User: The target is enoyl-CoA hydratase: MTPASAVVGVTDDGSVAVVTVGSGQHHNALRTEDWVALERVVAGLAERRSLRAVVLRGRGGDFCAGSDLREWHGASPDEVDRSFAAVERALRAVEDLPMLTVAVIEGAAAGGGCQLALACDLQLTAVSARIGMPIARLGILIPVTFATRMSVRVGPSRTKDLLYSGRMLPAPDAQRIGLVTTVAADADLEAELDALLASWEHLSAASLRAAKAAVDRGLAPVTAPPRAEPPGPTTDRDEFATRVDAFFHRR
The starting binder is: SAQDEIQYALTRVEGAILRTRRAIQRAKDAIAENDSPELEALLAKLQRILAELKKINKALLRLGKAVDYAINGPDDDDDDDDGNGKRRYIQV

A model of the two together, with the target as the first chain:
């Protein structure tokens, strides 16, 4: 099976790149190789100085439902750890882009997909969209960086609440707490994206890049991964296999 | 594979949609600056093209779903949407 690669379309003047993720199937859940491909595509965009903005969106009616649980059914703990490492590298590649980034969120943004949306500077979110981290039921041990990415946006208490509940927030609630930037009616989403991109066209690219860098560097002491220690395991040794198995057998 | 061909076609249509939407925005900006019947006709034509591209995009997504079903069987989707906005997203 061919991986659901990240695909890049560029505007005629070369100023905007649109990265479309997923196959349009299974709510754009991504296999490990898809996360690796996304990292590669995004890293290539970082070198393109003509780009003023990168738009990230899912194919079809969903943003990204995260990692494909079918890949993890029967997988060893080491395989899942390597998959999460690939997710983190892709998220880092998006965060490290020097130009402006916007996630256009329709449908579901869950787990690694939620993290992907939050790796962008801005989130333009359809009112019908849902975003969250529904991972605790599976025995997933959240990476520190995932929790920190949420915490700098909404504070640690709301982050803990979201992680403990695993709920998928409606877009207006996500905006209210500061998890996402903007909500638009579903029918207006594309027009709002066009207006946002147009609003930047007459501004200094250097100033916009400097503003992004200043925010990111100012937060680096908080958001940088722990340097001195290897990442911990991403699955609970006692529960993960059983919980994933039960998930596929529940009806 | 059929899945590869569909993904390639989707990529082509998505690129065309992006370019058409940007052309629509440029036409709207030009109309706001100095309207003319020629610009209004261009805008209308671009909007029709965009509508047709969106129909093709939907058809390709439906075809992809049908091919996925033929290869991998029924989708084991636990999305239990009872109309209250809560959806069960199973991926991580």
């Amino acid at each position: 099976m061919t991986p659901a690669s990240a695909v890049v379309g560029v505007t005629d003047d070369g100023s905007v790149a649109v990265v479309t993720v997923g196959s349009g199937q299974h709510h754009n859940a991504l296999r490990t190789e898809d996360w690796v491909a996304l990292e590669r595509v995004v890293a290539g965009l970082a070198e393109r100085r003509s780009l003023r903005a990168v738009v990230l969106r899912g194919r079809g009616g969903d943003f990204c439902a995260g990692s494909d649980l079918r890949e993890w059914h029967g997988a060893s703990p080491d395989e899942v750890d390597r998959s999460f490492a690939a997710v983190e590298r892709a998220l880092r590649a998006v965060e490290d882009l020097p130009m402006l980034t916007v996630a256009v969120i329709e449908g579901a943004a869950a787990g690694g997909g939620c993290q992907l949306a939050l790796a962008c500077d801005l989130q333009l979110t359809a009112v019908s969209a849902r975003i969250g981290m529904p991972i605790a039921r599976l025995g997933i041990l959240i990476p520190v960086t995932f929790a920190t990415r949420m915490s700098v946006r909404v504070g640690p208490s709301r982050t803990k609440d979201l992680l403990y509940s695993g709920r998928m927030l409606p877009a207006p609630d996500a905006q209210r707490i500061g998890l996402v930037t903007t909500v638009a009616a579903d029918a207006d989403l594309e027009a709002e994206l066009d207006a946002l991109l147009a609003s930047w066209e007459h501004l200094s690219a250097a100033s916009l890049r400097a503003a992004k860098a200043a925010v990111d560097r100012g937060l680096a002491p908080v958001t940088a991964p722990p340097r001195a220690e290897p990442p911990g395991p991403t699955t609970d040794r006692d529960e993960f296999a059983t919980r994933v198995d039960a998930f596929f057998h529940r009806r | 594979s059929a899945q590869d061909e569909i993904q390639y076609a989707l990529t082509r249509v998505e690129g065309a949609i992006l370019r058409t939407r940007r052309a629509i925005q440029r036409a709207k900006d030009a109309i706001a600056e100095n309207d003319s019947p020629e610009l209004e006709a261009l805008l209308a034509k671009l909007q029709r093209i965009l509508a047709e591209l969106k129909k093709i995009n939907k058809a390709l997504l439906r075809l992809g779903k049908a091919v996925d079903y033929a290869i991998n069987g029924p989708d084991d989707d636990d999305d239990d949407d009872d109309g209250n906005g809560k959806r069960r997203y199973i991926q991580v």
All structures and outcomes here are predicted, and none is measured.

In the first trial, does the L61->D + K65->Y variant bind less well than the starting binder?

Advisor: Yes, it is predicted to bind far less well. On the binder's second helix, L61 rests against target R59 and G60, while K65 only grazes target Q25. The variant has no reliable pose. Losing leucine's nonpolar contact may hurt, but neither mutation is tested alone. The start remains the incumbent, the best design so far.

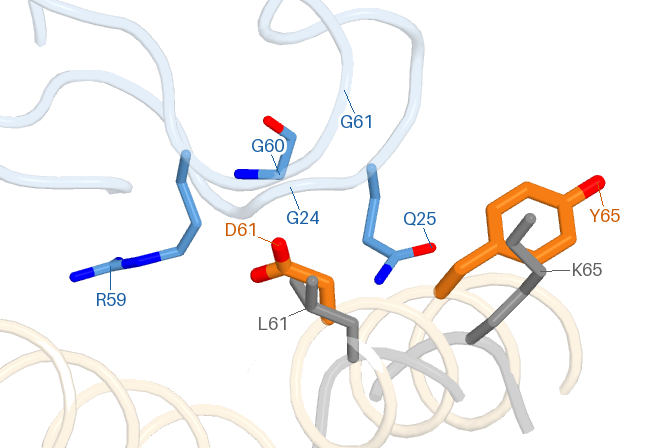
L61->D + K65->Y overlaid on the earlier pose near target Q25, R59 and G60, with old side chains gray, new ones orange and target residues blue. Only one of the repeated predictions is pictured each time, with dashes for its possible hydrogen bonds; the text counts only contacts that most of the models share.

User: Is E14->R bad news for binding?

Advisor: Yes, very bad news in the prediction. E14, on the binder's first helix, forms a salt bridge with target R59. Arginine would bring like charges together, which probably explains why no dependable pose emerges.

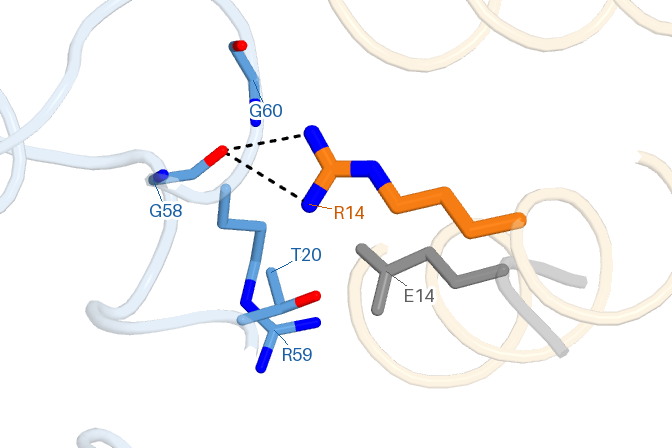
E14->R beside target T20 and R59.

User: Which binds more strongly, L10->E + G85->D or the incumbent?

Advisor: The incumbent, by a wide predicted margin. Binder L10 leans on target R59, while G85, in the binder's loop, has no lasting partner. The variant cannot be placed confidently. Perhaps position 10 needs nonpolar packing despite the nearby positive charge, though either mutation could be responsible.

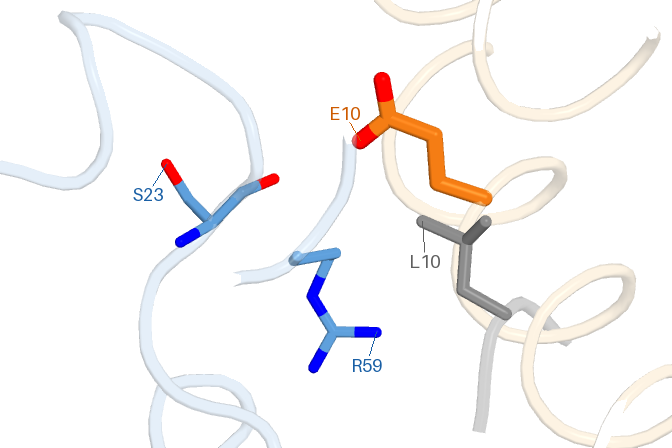
L10->E near target S23 and R59.

User: Does R21->F weaken binding?

Advisor: Yes, it is predicted to. R21, on the binder's first helix, makes salt bridges with target E190 and D194 and a hydrogen bond to the E190 backbone. Phenylalanine can do neither, a likely reason the pose becomes uncertain.

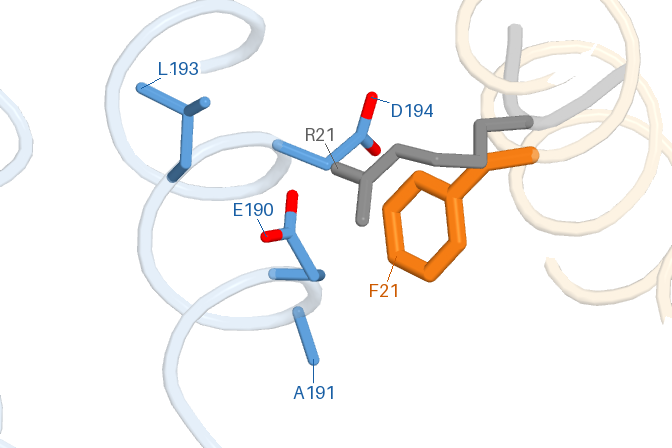
R21->F beside target E190 and D194.

User: Does Q7->F weaken the interaction?

Advisor: No, the modelled interaction tightens. On the binder's first helix, Q7 hydrogen-bonds to target R59 and the S23 backbone. Phenylalanine instead lies against target P3, V7 and R59. Nonpolar packing seems more valuable here, even though binder T11 and D68 also lose hydrogen bonds. This becomes the incumbent.

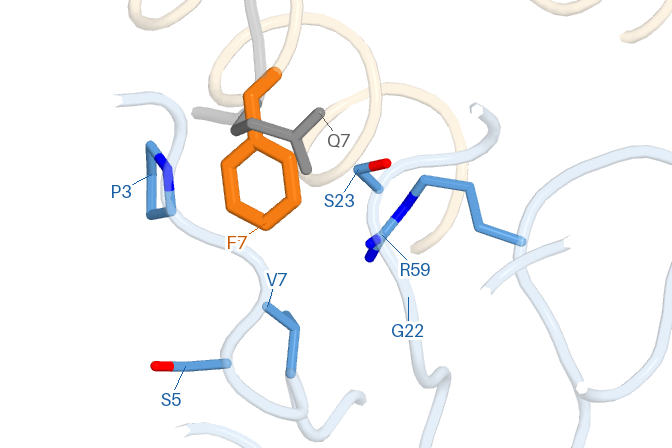
Q7->F among target P3, V7, S23 and R59.

User: After R21->K, does the binder bind more or less avidly?

Advisor: More avidly, the prediction suggests. Lysine keeps the salt bridges to target E190 and D194 but gives up the backbone hydrogen bond. The pose shifts, bringing binder F7 against target A6 and binder E14 against target T20, so the gain may come from reseating the helix. K21 is carried forward.

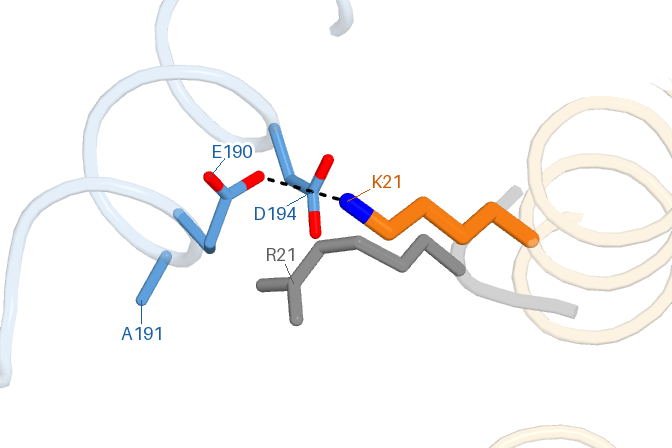
R21->K beside target E190 and D194.

User: Does L10->W + E14->H + I90->S bind less well than the incumbent?

Advisor: Yes, far less well by prediction, with no trustworthy pose. Binder L10 and E14 both engage target R59, and loop residue I90 nestles against target L69 and F247. Crowding by tryptophan, a lost negative charge or serine's small polar side chain could each contribute.

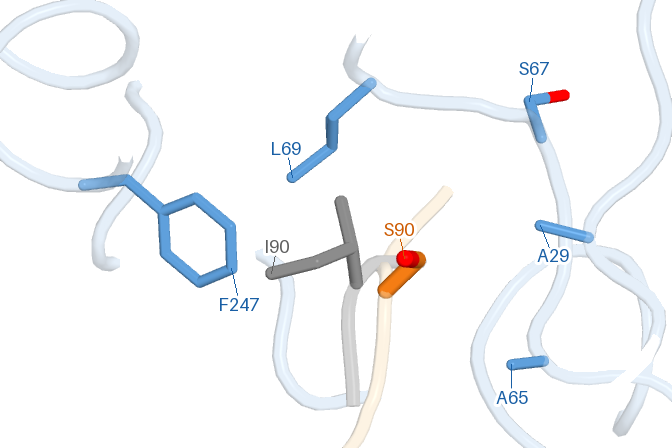
I90->S near target L69 and F247.

User: Is R19->Y + K21->N + D77->Y bad news for binding?

Advisor: Yes, predicted binding falls. Binder position 19 trades a hydrogen bond to target T11 for bonds to the backbone of target D12, D13 and V16. Loop position 77 goes from brushing target H27 to resting on target F247. However, binder N21 scarcely reaches target E190 and D194. The lost salt bridges may outweigh the gains, although contacts elsewhere also disappear.

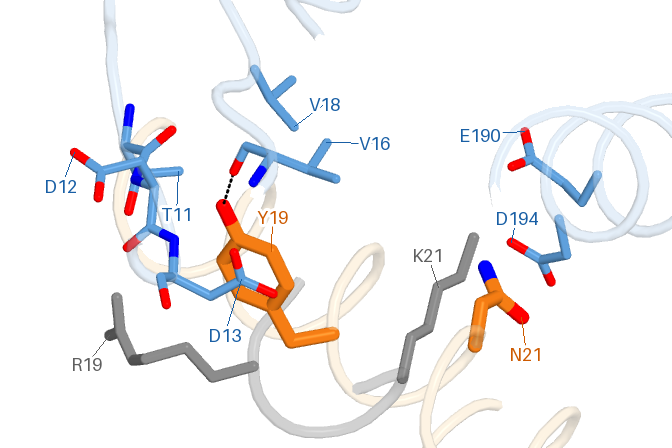
R19->Y + K21->N near target D12, D13, E190 and D194.

User: How does L61->A + D68->E rank against the incumbent?

Advisor: The incumbent is predicted to bind much more strongly. On its second helix, L61 touches target R59 and G60, and D68 hydrogen-bonds to target H26. The variant finds no convincing pose. Alanine may be too short or glutamate too long to preserve those contacts.

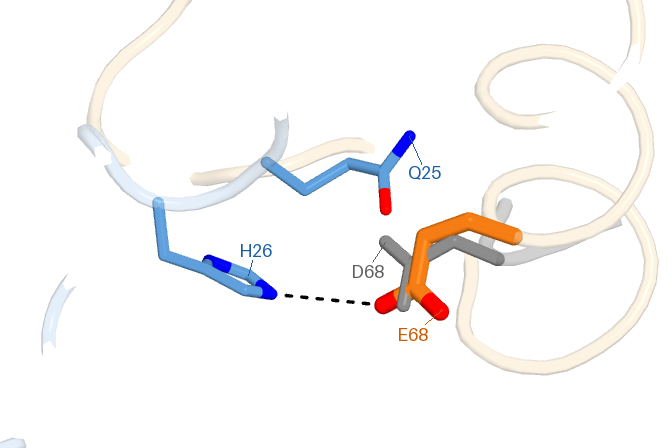
D68->E beside target Q25 and H26.

User: Does F7->H + R19->H + D68->E weaken binding?

Advisor: Yes, computed binding drops sharply. Binder F7 covers target A6, V7 and S23, while binder R19 and D68 hydrogen-bond to target T11 and H26, respectively. A more polar ring may suit position 7 poorly, but with combined mutations and no reliable pose, the cause stays open.

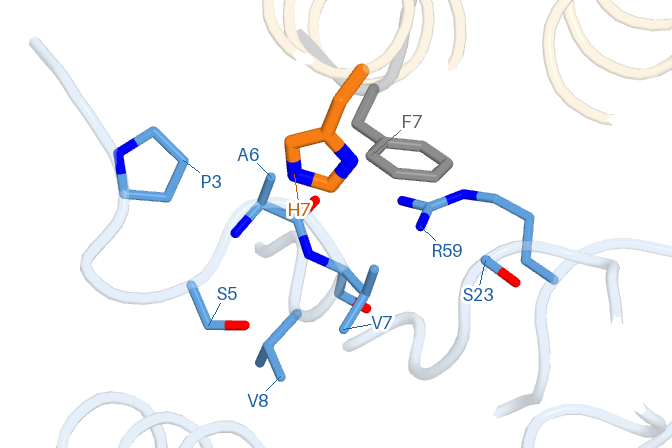
F7->H overlaid on the earlier pose near target A6, V7 and S23.

User: Does D29->Y + V92->I weaken the interaction?

Advisor: No, it is predicted to tighten. On the binder's first helix, D29 has no stable partner, whereas tyrosine hydrogen-bonds to target E201. At the binder's C-terminus, isoleucine keeps valine's contacts with target W72, F84 and I140 and its backbone hydrogen bond to target G112, and adds target I135. The new bond or fuller hydrophobic packing could explain the gain. Both mutations are kept.

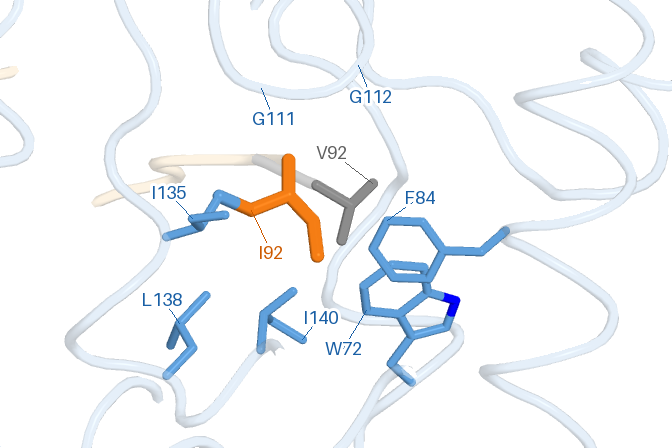
V92->I among target W72, F84, I135 and I140.

User: After E14->Q + L18->I + G85->M, is binding more or less avid?

Advisor: Much less avid in the prediction, and the pose is unresolved. Glutamine removes the charge that pairs with target R59. Binder L18 lies across target T11, D12, D13 and V18, where isoleucine's branching may fit poorly, while binder G85 has no steady contact to lose. Charge loss is a plausible cause, given E14->R, but is not isolated.

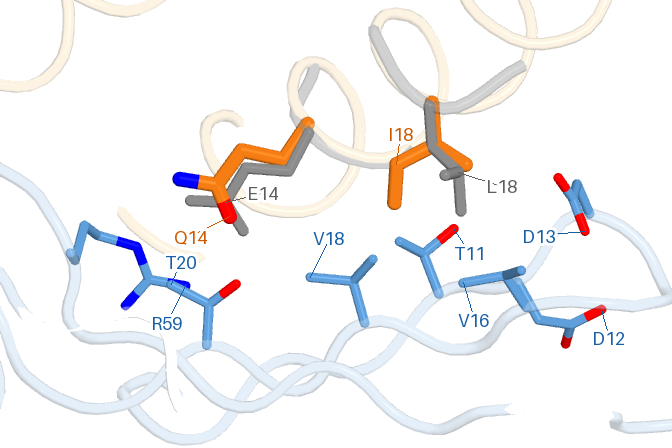
E14->Q + L18->I overlaid on the earlier pose near target T11, V18 and R59.

User: Does Y29->D + D68->Y + I92->V bind less well than the incumbent?

Advisor: Yes, it is expected to bind far less well, and it has no clear pose. It undoes the mutations that reach target E201 and I135 and puts a bulky ring where binder D68 meets target Q25. The reversions alone would restore a design with a defined pose, so Y68 probably adds harm.

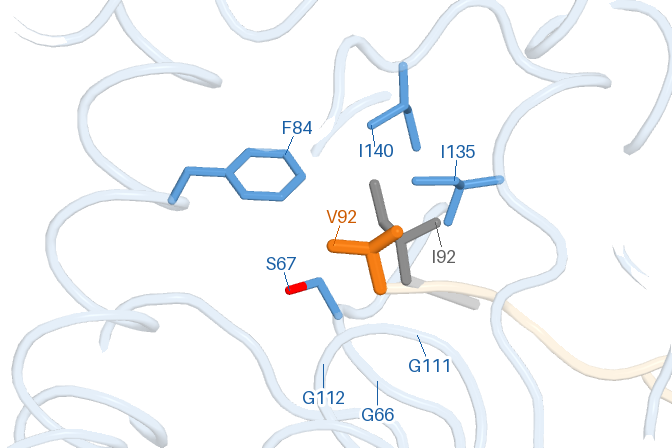
I92->V near target F84, I135 and I140.

User: Is D4->F bad news for binding?

Advisor: Yes, the predicted loss is large. D4, early in the binder's first helix, sits against target A6. With phenylalanine, the binder cannot be placed reliably. The ring may be too big, but that contact hardly explains so severe a result.

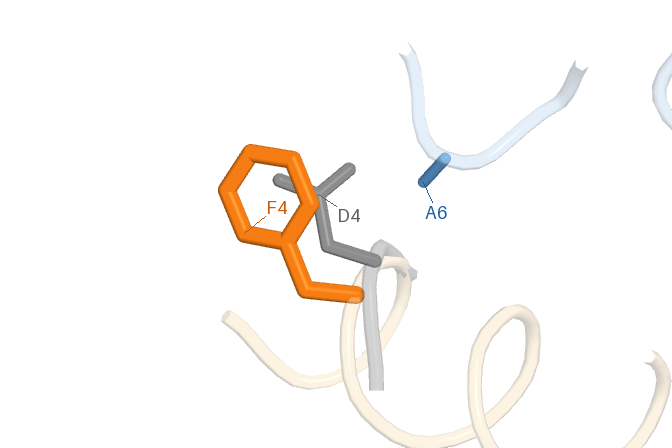
D4->F overlaid on the earlier pose beside target A6.

User: Which binds more strongly, F7->L + K21->R or the incumbent?

Advisor: The incumbent, according to the prediction. Leucine keeps target S23 but exchanges target A6 and V7 for T2, and binder D4 and Y8 also lose target A6. Arginine retains the salt bridges to target E190 and D194. Looser packing at the start of the helix may be the cost, though either mutation could cause it.

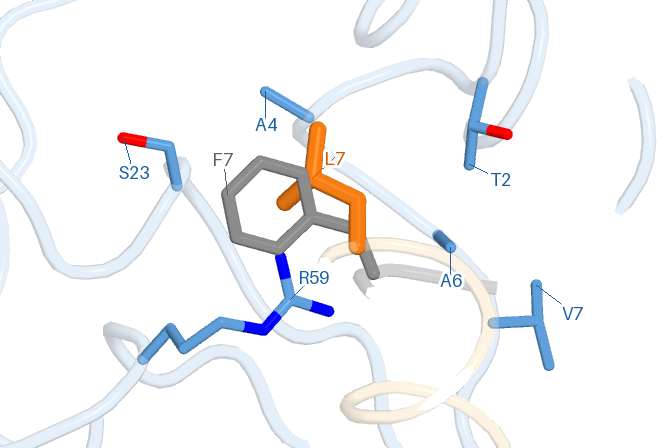
F7->L near target T2, A6, V7 and S23.

User: Does F7->L + K21->R + Q91->Y weaken binding?

Advisor: No, it strengthens predicted binding. In the binder's tail, Q91 touches target A29 and A65 and hydrogen-bonds to the target L69 backbone. Tyrosine instead settles against target A65, A110 and P134, a nonpolar patch that appears to suit a ring. Binder L7 now meets target A6, V7, S23 and R59, and binder R21 pairs with target D194. Only Q91->Y separates this from the previous trial, so it earns the credit in this background. The whole set is kept.

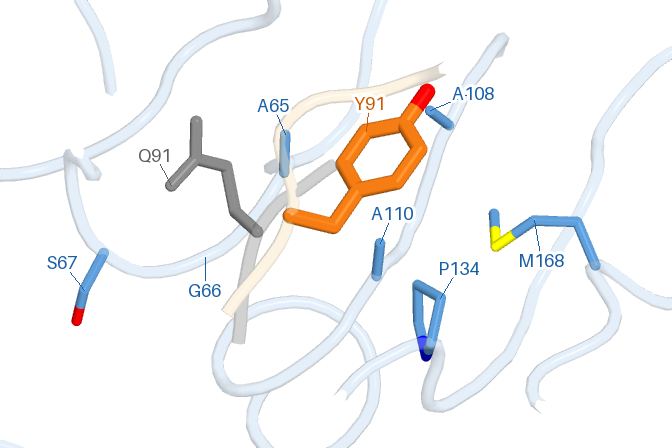
Q91->Y among target A65, A110 and P134.

User: Which design is best overall?

Advisor: That variant, which is predicted to bind far better than the start, with a confident interface. Its net changes are Q7->L + D29->Y + Q91->Y + V92->I, giving: SAQDEILYALTRVEGAILRTRRAIQRAKYAIAENDSPELEALLAKLQRILAELKKINKALLRLGKAVDYAINGPDDDDDDDDGNGKRRYIYI

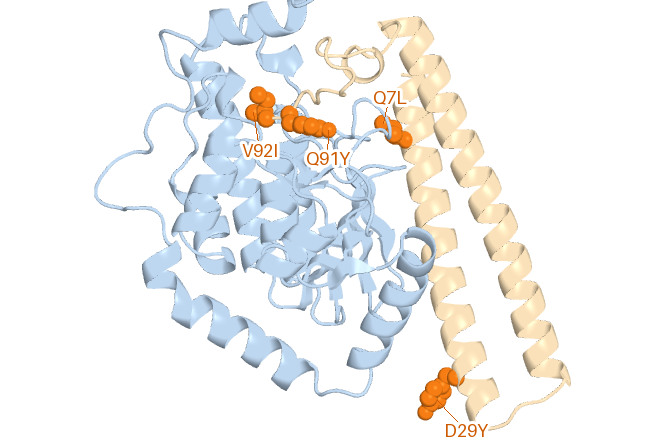
The final complex, with the target pale blue, the binder pale orange and side chains that differ from the start as orange spheres.

User: What does this target want from a binder?

Advisor: Along the binder's first helix, the predictions favor a hydrophobic residue at 7 against target A6 and V7, glutamate at 14 for target R59, and lysine or arginine at 21 for target E190 and D194. Binder leucines 10, 18 and 61 and D68 seem worth keeping, though they change only in combined trials.

In the tail, the predictions favor nonpolar packing: isoleucine at 90 against target L69 and F247, tyrosine at 91 against target A110 and P134, and isoleucine at 92 against target W72 and F84. The evidence is clearest for binder Y91, since I90 never changes alone and I92 shares its gain with Y29.

They argue against a positive charge at binder position 14, phenylalanine at 4 or 21 and, more tentatively, small or polar replacements at 61 and 90.